# A nanobody against an Actinomadura cyclic nucleotide-binding domain

A glycine, with only backbone to offer a partner, sat in a loop beside strands rich in valine and alanine. That patch was our site on the target, a cyclic nucleotide-binding domain-containing protein from Actinomadura.

The target sequence: MAEPHRAALAATADAVAAPAGHRFFEEGDPAQRFWLLRSGKVALDLQVPGRGAVVVETLPASSMLGWSWLFPPHRWRFGAVAAAPVTAFRFDGRRVRELCAADLRLGYDLLLRFGAVMLDRLMATRVRMLDLYAHPEELR

The starting nanobody: EVQLVESGGGLVQAGGSLRLSCVASGIIVSKRILAWYRQPPGNERDWVATIIPNAGYPADSVKGRFTVSRDNAKNTLYLQMNSLEPEDTATYYCWDNKSDIWGQGTLVTVSS

In silico complex, binder last:
Amino acid sequence: MAEPHRAALAATADAVAAPAGHRFFEEGDPAQRFWLLRSGKVALDLQVPGRGAVVVETLPASSMLGWSWLFPPHRWRFGAVAAAPVTAFRFDGRRVRELCAADLRLGYDLLLRFGAVMLDRLMATRVRMLDLYAHPEELR
Amino acid sequence: EVQLVESGGGLVQAGGSLRLSCVASGIIVSKRILAWYRQPPGNERDWVATIIPNAGYPADSVKGRFTVSRDNAKNTLYLQMNSLEPEDTATYYCWDNKSDIWGQGTLVTVSS
């Protein structure tokens, strides 16, 4: 990513800290921010009737928290809660979308970066699923 | 009305074990994000562990020694503390994330 693009993105961000148990967002909320985790852990959860908040994934340090801000309808598909004390960079997603609209090269570069990360995570999950299907039961 | 009542604190020798209880009313423990914190004498409150309905997250300083759990039938949160060290001496609090309610605390003293 070009240096002017990094500077423009950095201008949309501030450093934040959250104590353990802090709710970053609920599923269905308007998605107007995202975070780059520096330390701590964030649990992604879903509210399950009768069971409460069920964790579906835990994000470690260096993870990007939130991608729904980028795509319509800009609403979170999961909730997110600090599983430990967290430090992060928080980005203004509205401002980042405006930057992308004003500079389509920035927008294209950013979409490729998010797409590559999401594809890698999807491919890793599918490999694990295929490995499970190659379990001893498959030898029959 | 949310109320949290800690118990089980006391004096214990280094290397010993202790189980703290946090009995809740006004909430359903199985559906809540709850945490244990501790306040060492003369210091700020420190995070110890978080529990979410299907996952527990201990602080690095207590990982492998402390285990957080719950008993849904008794609506109670537990903190099992093993291999206690003098540095674990503190007042221990349970906390409900949603209501931001704290218990009154239970004192744990670990002697060398």
């Amino acid at each position: 990513m070009a240096e002017p693009h990094r500077a423009a993105l950095a201008a949309t961000a501030d450093a934040v800290a959250a104590p353990a148990g802090h709710r970053f967002f609920e599923e269905g909320d308007p998605a107007q921010r995202f975070w780059l985790l520096r330390s701590g852990k964030v649990a992604l959860d879903l509210q399950v009737p009768g069971r409460g908040a069920v964790v579906v994934e835990t994000l470690p340090a260096s993870s990007m928290l939130g991608w729904s801000w980028l795509f319509p309808p800009h609403r979170w598909r999961f909730g997110a809660v600090a599983a430990a004390p967290v430090t992060a960079f928080r980005f203004d997603g509205r401002r980042v979308r405006e930057l992308c609209a004003a500079d389509l090269r920035l927008g294209y570069d950013l979409l490729l970066r998010f797409g590559a990360v999401m594809l890698d995570r999807l491919m890793a999950t599918r490999v694990r699923m295929l490995d499970l299907y190659a379990h001893p039961e498959e030898l029959r | 009305e949310v109320q949290l009542v800690e118990s089980g604190g006391g004096l214990v020798q280094a290397g010993g074990s202790l189980r703290l209880s946090c009995v809740a009313s006004g909430i359903i423990v199985s559906k809540r994000i709850l945490a244990w914190y501790r306040q060492p004498p003369g210091n700020e409150r420190d995070w110890v562990a978080t529990i979410i309905p299907n996952a527990g997250y201990p602080a690095d300083s207590v990982k492998g020694r402390f285990t957080v759990s719950r008993d849904n039938a008794k609506n109670t949160l537990y903190l099992q503390m093993n291999s206690l060290e003098p540095e674990d001496t503190a007042t221990y609090y349970c906390w409900d994330n949603k209501s931001d309610i704290w218990g009154q605390g239970t004192l744990v003293t670990v002697s060398s």

Structures and outcomes alike were computed rather than measured, with each mutation judged from a predicted interface. Numbering ran sequentially along each chain, not by an antibody scheme. Each variant was built on, and compared with, the best design so far, which I'll call the template.

## CDR2 and its neighbours

We began with methionine in place of Asn54, a CDR2 residue that lay against the target's Val54 and Val55 and hydrogen-bonded to the latter's backbone. Following this mutation, the complex showed impaired predicted binding. No reliable pose emerged, perhaps because methionine could not replace the amide's hydrogen bond.

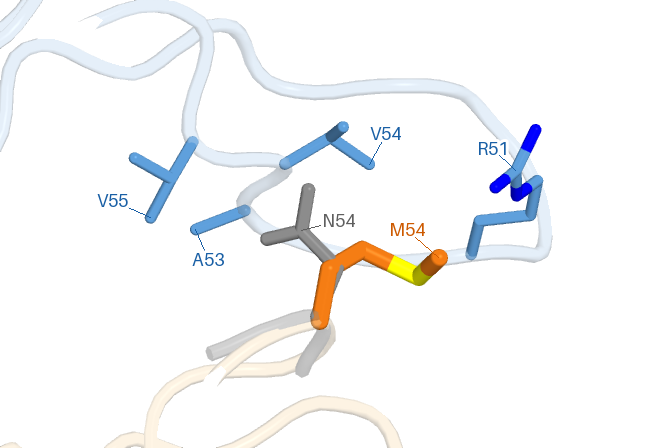
Methionine (orange) in place of Asn54 (gray), laid onto the template's pose, with target residues Ala53, Val54 and Val55 in blue. These views use one predicted model apiece and draw its polar contacts as dashes; the description keeps to bonds found in a majority of the models.

Next came leucine in place of Thr50 in CDR2 and threonine in place of Asn97 in CDR3. The old residues hydrogen-bonded to the target backbone at Ala83 and Gly21, respectively. The predicted effect was about neutral, so the template stayed. Both newcomers touched target Gly21, and leucine also met Ala83, so packing may have offset the lost bonds.

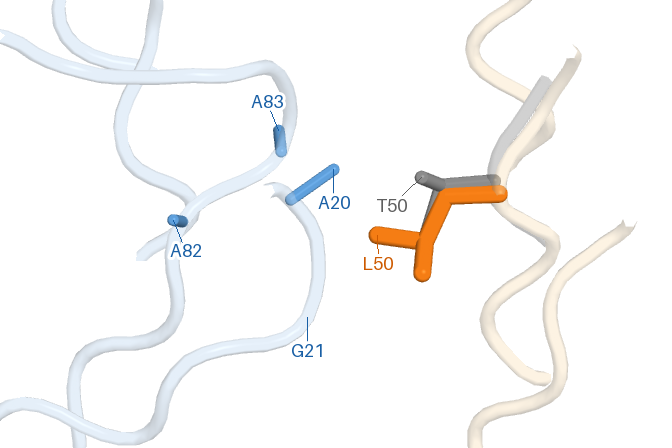
Leucine in place of Thr50, with target Gly21 and Ala83.

The binder's Tyr57, in CDR2, rested on target Thr58 and Ala83 and hydrogen-bonded to that threonine. For this binder, phenylalanine in place of Tyr57 was predicted to hinder binding. The pose became uncertain, suggesting that this template relied on the hydroxyl.

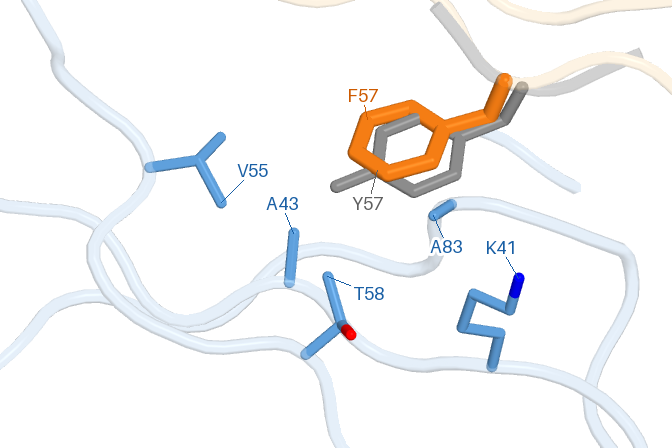
Phenylalanine in place of Tyr57, with target Thr58 and Ala83.

Glycine in place of that same Tyr57 yielded a looser modelled binder. It could not be placed reliably, plausibly because nothing remained of the side chain to cover target Thr58 and Ala83.

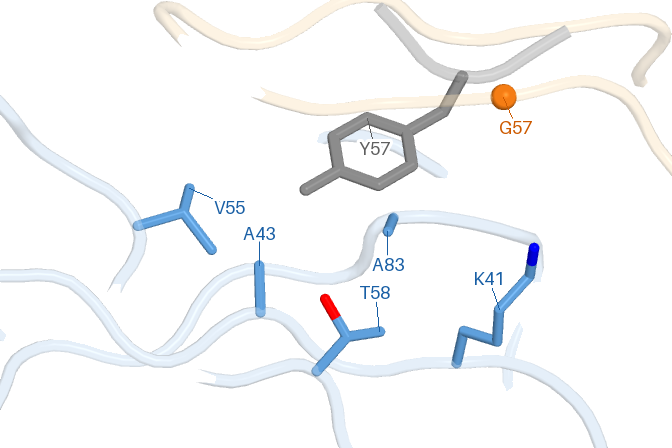
Glycine in place of Tyr57, with target Thr58 and Ala83.

Phenylalanine in place of Tyr57 then returned alongside threonine in place of Ile33, a CDR1 residue touching target Val81. The pair reduced predicted affinity. The pose was unresolved, and since phenylalanine alone had also fared worse, threonine's part was unclear.

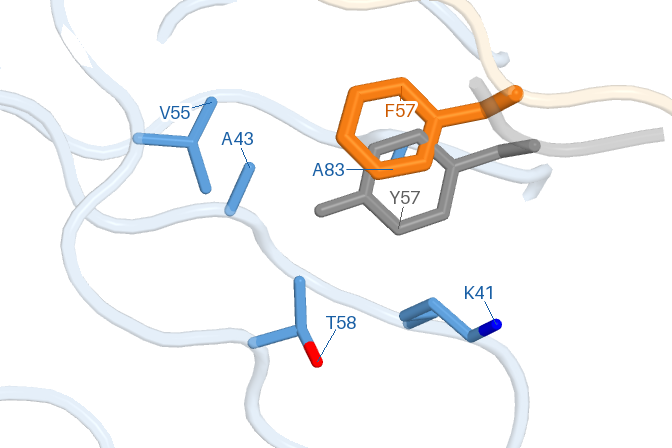
Phenylalanine in place of Tyr57 in the paired variant, with target Thr58 and Ala83.

The same contacts were at stake with valine in place of Ile33 and arginine in place of Tyr57. The computed affinity trailed the template's, again without a dependable pose. A flexible, charged chain may have been a poor substitute for the ring, though neither mutation was tested alone.

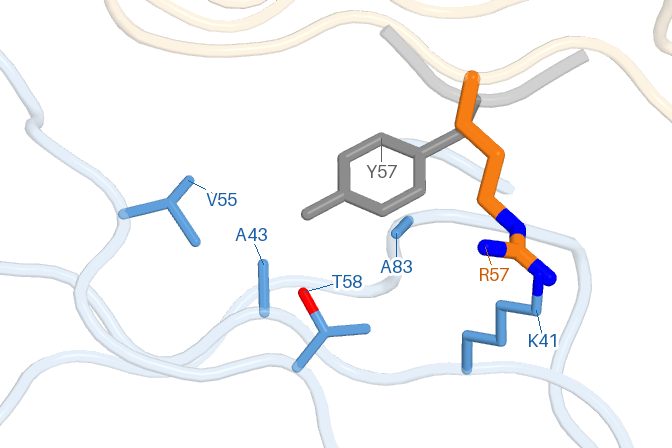
Arginine in place of Tyr57, laid onto the template's pose, with target Lys41 and Thr58.

## CDR2 along the target's strands

The next variant had leucine in place of Pro53, a CDR2 residue that only grazed target Arg51 and Ala53. The complex showed improved predicted binding, and this became the template. Leucine reached target Asp45, Ala53, Val54 and Val55, while binder Ile52 gained target Val81 and binder Tyr57 gained target Ala43. The longer nonpolar side chain probably seated the loop more fully.

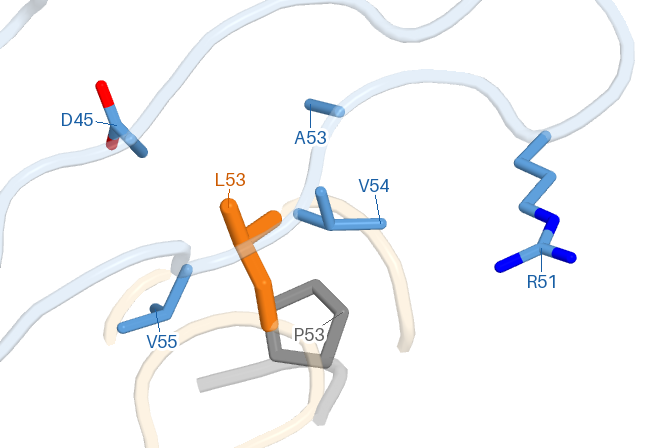
Leucine in place of Pro53, with target Asp45, Ala53, Val54 and Val55.

What about leucine in place of Ile52, which nestled among target Val55, Val81 and Ala83? The computed effect was unfavorable. Leucine kept those partners, but binder Asn54 stopped packing against target Val55, and binder Tyr57 lost target Ala43. Moving the side chain's branch may have shifted the loop.

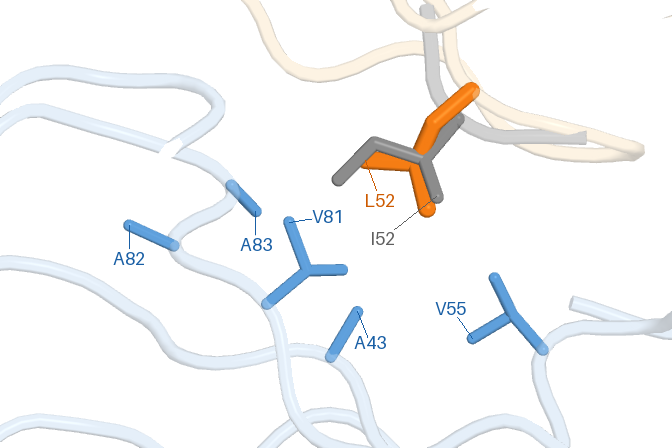
Leucine in place of Ile52, with target Val55, Val81 and Ala83.

Leucine in place of Ile52 was then combined with glycine in place of Asn97, the hydrogen-bond partner of target Gly21. Together they were predicted to hinder binding severely. No trustworthy pose remained; removing a CDR3 side chain may have compounded the disturbance in CDR2.

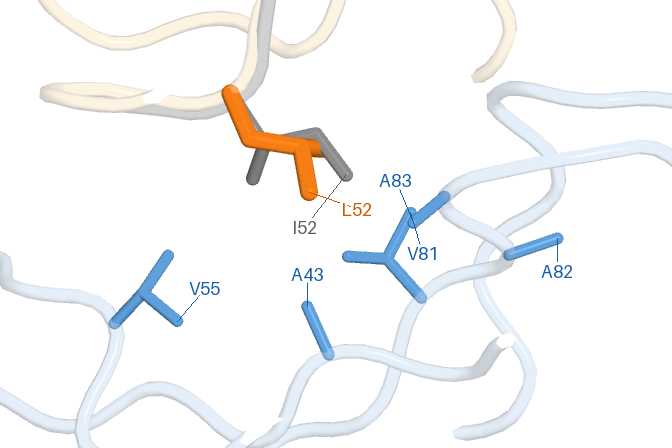
Leucine in place of Ile52 in the paired variant, with target Val55, Val81 and Ala83.

Then came aspartate in place of Tyr57, whose ring now spanned target Ala43, Thr58 and Ala83. This yielded a far looser predicted binder with no settled pose. A short, charged group, costly to strip of water, probably suited that largely nonpolar surface badly.

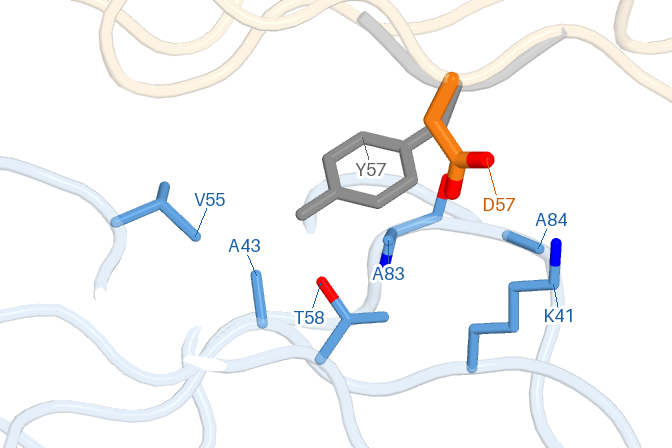
Aspartate in place of Tyr57, laid onto the template's pose, with target Ala43, Thr58 and Ala83.

Another variant carried leucine in place of Ile52 and tryptophan in place of Asn54, changing two residues that met target Val55. It sharply reduced predicted affinity and left the pose uncertain. Tryptophan's bulk and the missing amide may have added to leucine's cost.

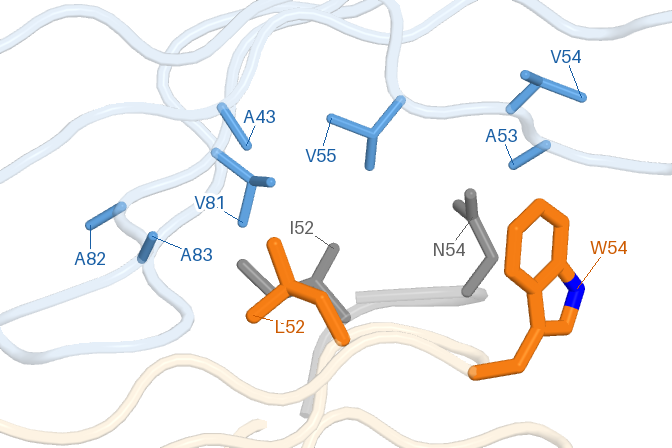
Leucine in place of Ile52 and tryptophan in place of Asn54, with target Val54, Val55 and Val81.

## The glycine loop and adjoining strands

In CDR3, we saw alanine in place of Asn97, which both touched and hydrogen-bonded to target Gly21. The predicted affinity exceeded the template's, and alanine was carried forward. It still touched that glycine, without the bond, while binder Asn54 lost its packing on target Val55. These contacts did not explain the gain.

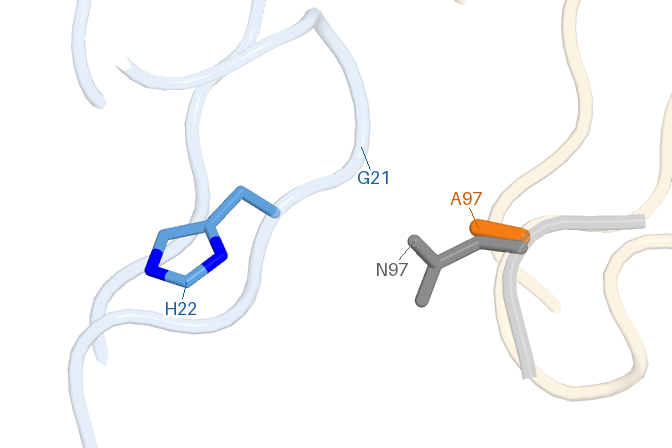
Alanine in place of Asn97, with target Gly21 and His22.

Back in CDR2 came leucine in place of Ile52 and alanine in place of Leu53, neighbours that shared target Val55. Following these mutations, modelled binding was impaired. Alanine merely brushed the strand, and binder Leu52, Ala55 and Tyr57 lost target Val81, Val55 and Ala43, respectively. Thinner packing across the loop was the likely cause.

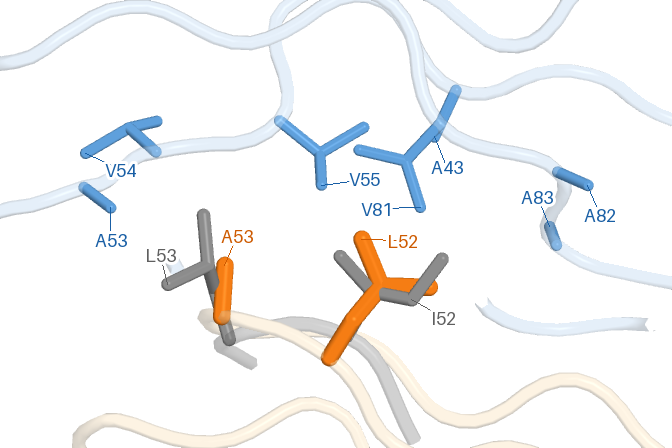
Leucine in place of Ile52 and alanine in place of Leu53, with target Val54, Val55 and Val81.

Valine in place of Tyr57 arrived with leucine in place of Ala97. The tyrosine had covered target Ala43, Thr58 and Ala83, and the alanine had touched target Gly21. The predicted effect was strongly unfavorable, with no credible pose. Loss of the ring, crowding at the glycine, or both could have been responsible.

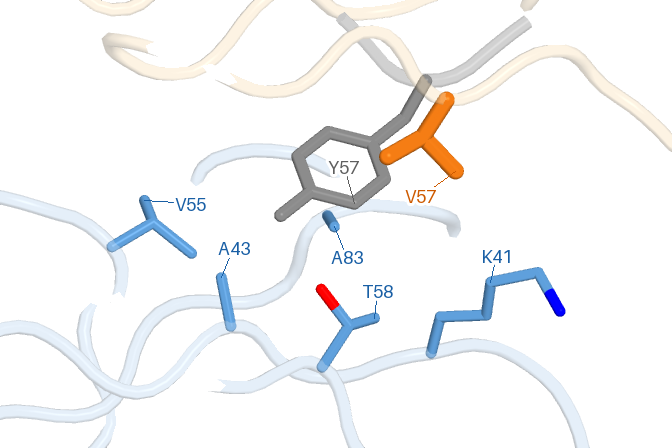
Valine in place of Tyr57, with target Ala43, Thr58 and Ala83.

Next we had asparagine in place of Ile33, by then touching target Gly21 and Val81, and valine in place of Pro58, a CDR2 residue without a consistent target contact. The pair was predicted to help binding and entered the template. Asparagine kept both partners and hydrogen-bonded to the glycine's backbone. Binder Thr50 gained packing on target Ala83, binder Trp95 reached target Pro19, and binder Lys63 no longer sat near the like-charged target Lys41. The new bond and reduced repulsion may both have helped, but neither mutation could be credited alone.

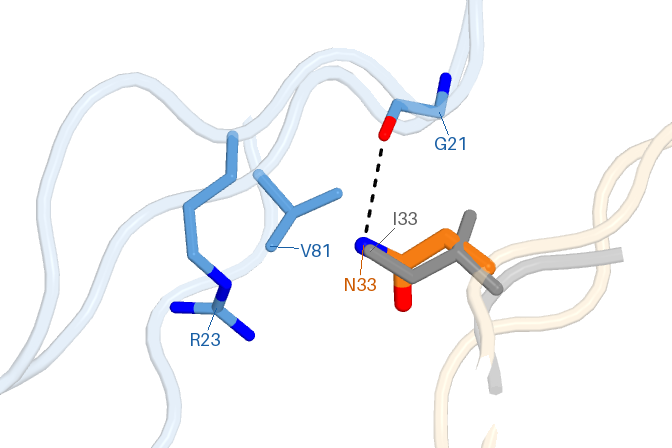
Asparagine in place of Ile33, with target Gly21, Arg23 and Val81.

Serine in place of Ile52 and aspartate in place of Asn54 altered, respectively, the residue among target Val55, Val81 and Ala83 and the one bonded to target Val55's backbone. They yielded a much looser computed binder whose placement was unreliable. Serine probably gave up nonpolar packing, and aspartate lacked an amide to donate a hydrogen bond.

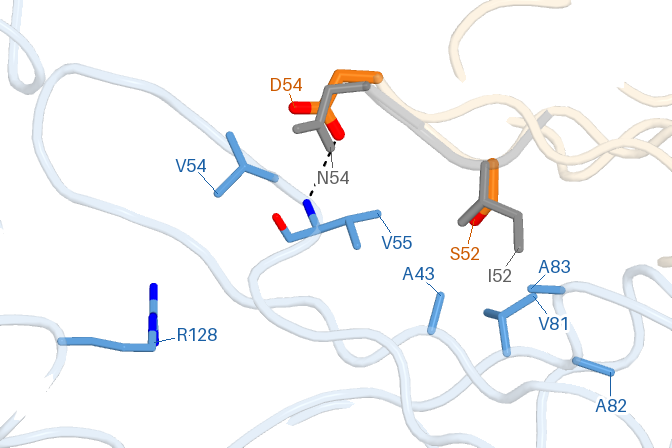
Serine in place of Ile52 and aspartate in place of Asn54, with target Val54, Val55 and Val81.

Phenylalanine in place of Tyr57, the hydrogen-bond partner of target Thr58, was then paired with tyrosine in place of Trp95, a CDR3 residue against target Pro19. This variant enhanced predicted affinity and became the template. Phenylalanine lost the bond but lay against target Lys41, Ala43, Thr58 and Ala83. The new tyrosine kept target Pro19, and binder Tyr37 and Thr50 both gained target Ala20. Because phenylalanine had fared worse earlier, its acceptance presumably depended on the accompanying tyrosine, the intervening mutations, or both.

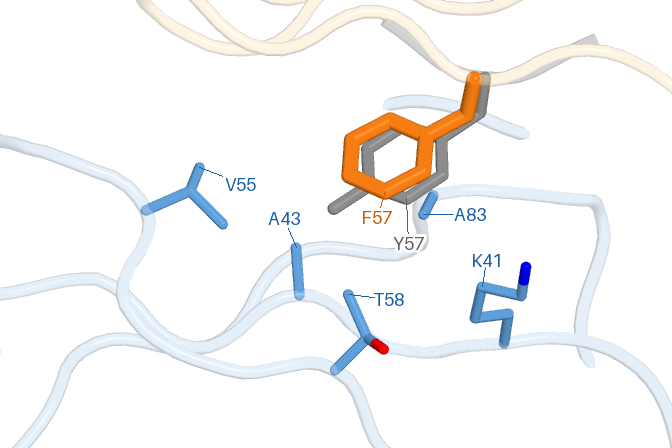
Phenylalanine in place of Tyr57, with target Lys41, Ala43, Thr58 and Ala83.

## The whole interface

That variant was the best overall, with a confidently modelled interface and predicted binding far better than at the start. It carried Asn33, Leu53, Phe57, Val58, Tyr95 and Ala97.

Its sequence: EVQLVESGGGLVQAGGSLRLSCVASGIIVSKRNLAWYRQPPGNERDWVATIILNAGFVADSVKGRFTVSRDNAKNTLYLQMNSLEPEDTATYYCYDAKSDIWGQGTLVTVSS

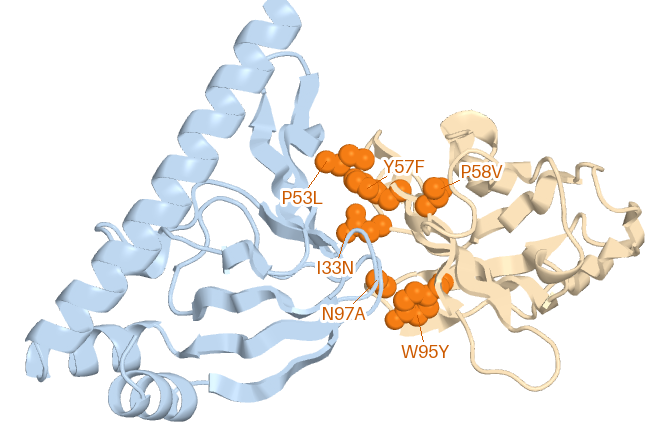
The final complex, with the target pale blue, the binder pale orange and side chains that differ from the start as orange spheres.

So what did this target want? The predictions favored a nonpolar CDR2 over its valines and alanines: isoleucine at binder position 52, leucine at 53 and an aromatic ring at 57, tyrosine or phenylalanine according to context. They also favored keeping binder Asn54, although it was not among the final contacts.

Around the target's loops, the favored design mixed packing with backbone hydrogen bonds, from binder Asn33, Tyr37 and Thr50 to target Gly21, Ala20 and Ala83, respectively. The binder's framework Trp47 covered target Ala20, Ala84 and Pro85, its aromatic Tyr95 met target Pro19, and its small Ala97 sat against target Gly21.

Allowing that many mutations came in pairs, the predictions argued against replacing binder Ile52, even with leucine, giving up the amide at 54, or putting anything small or charged at 57.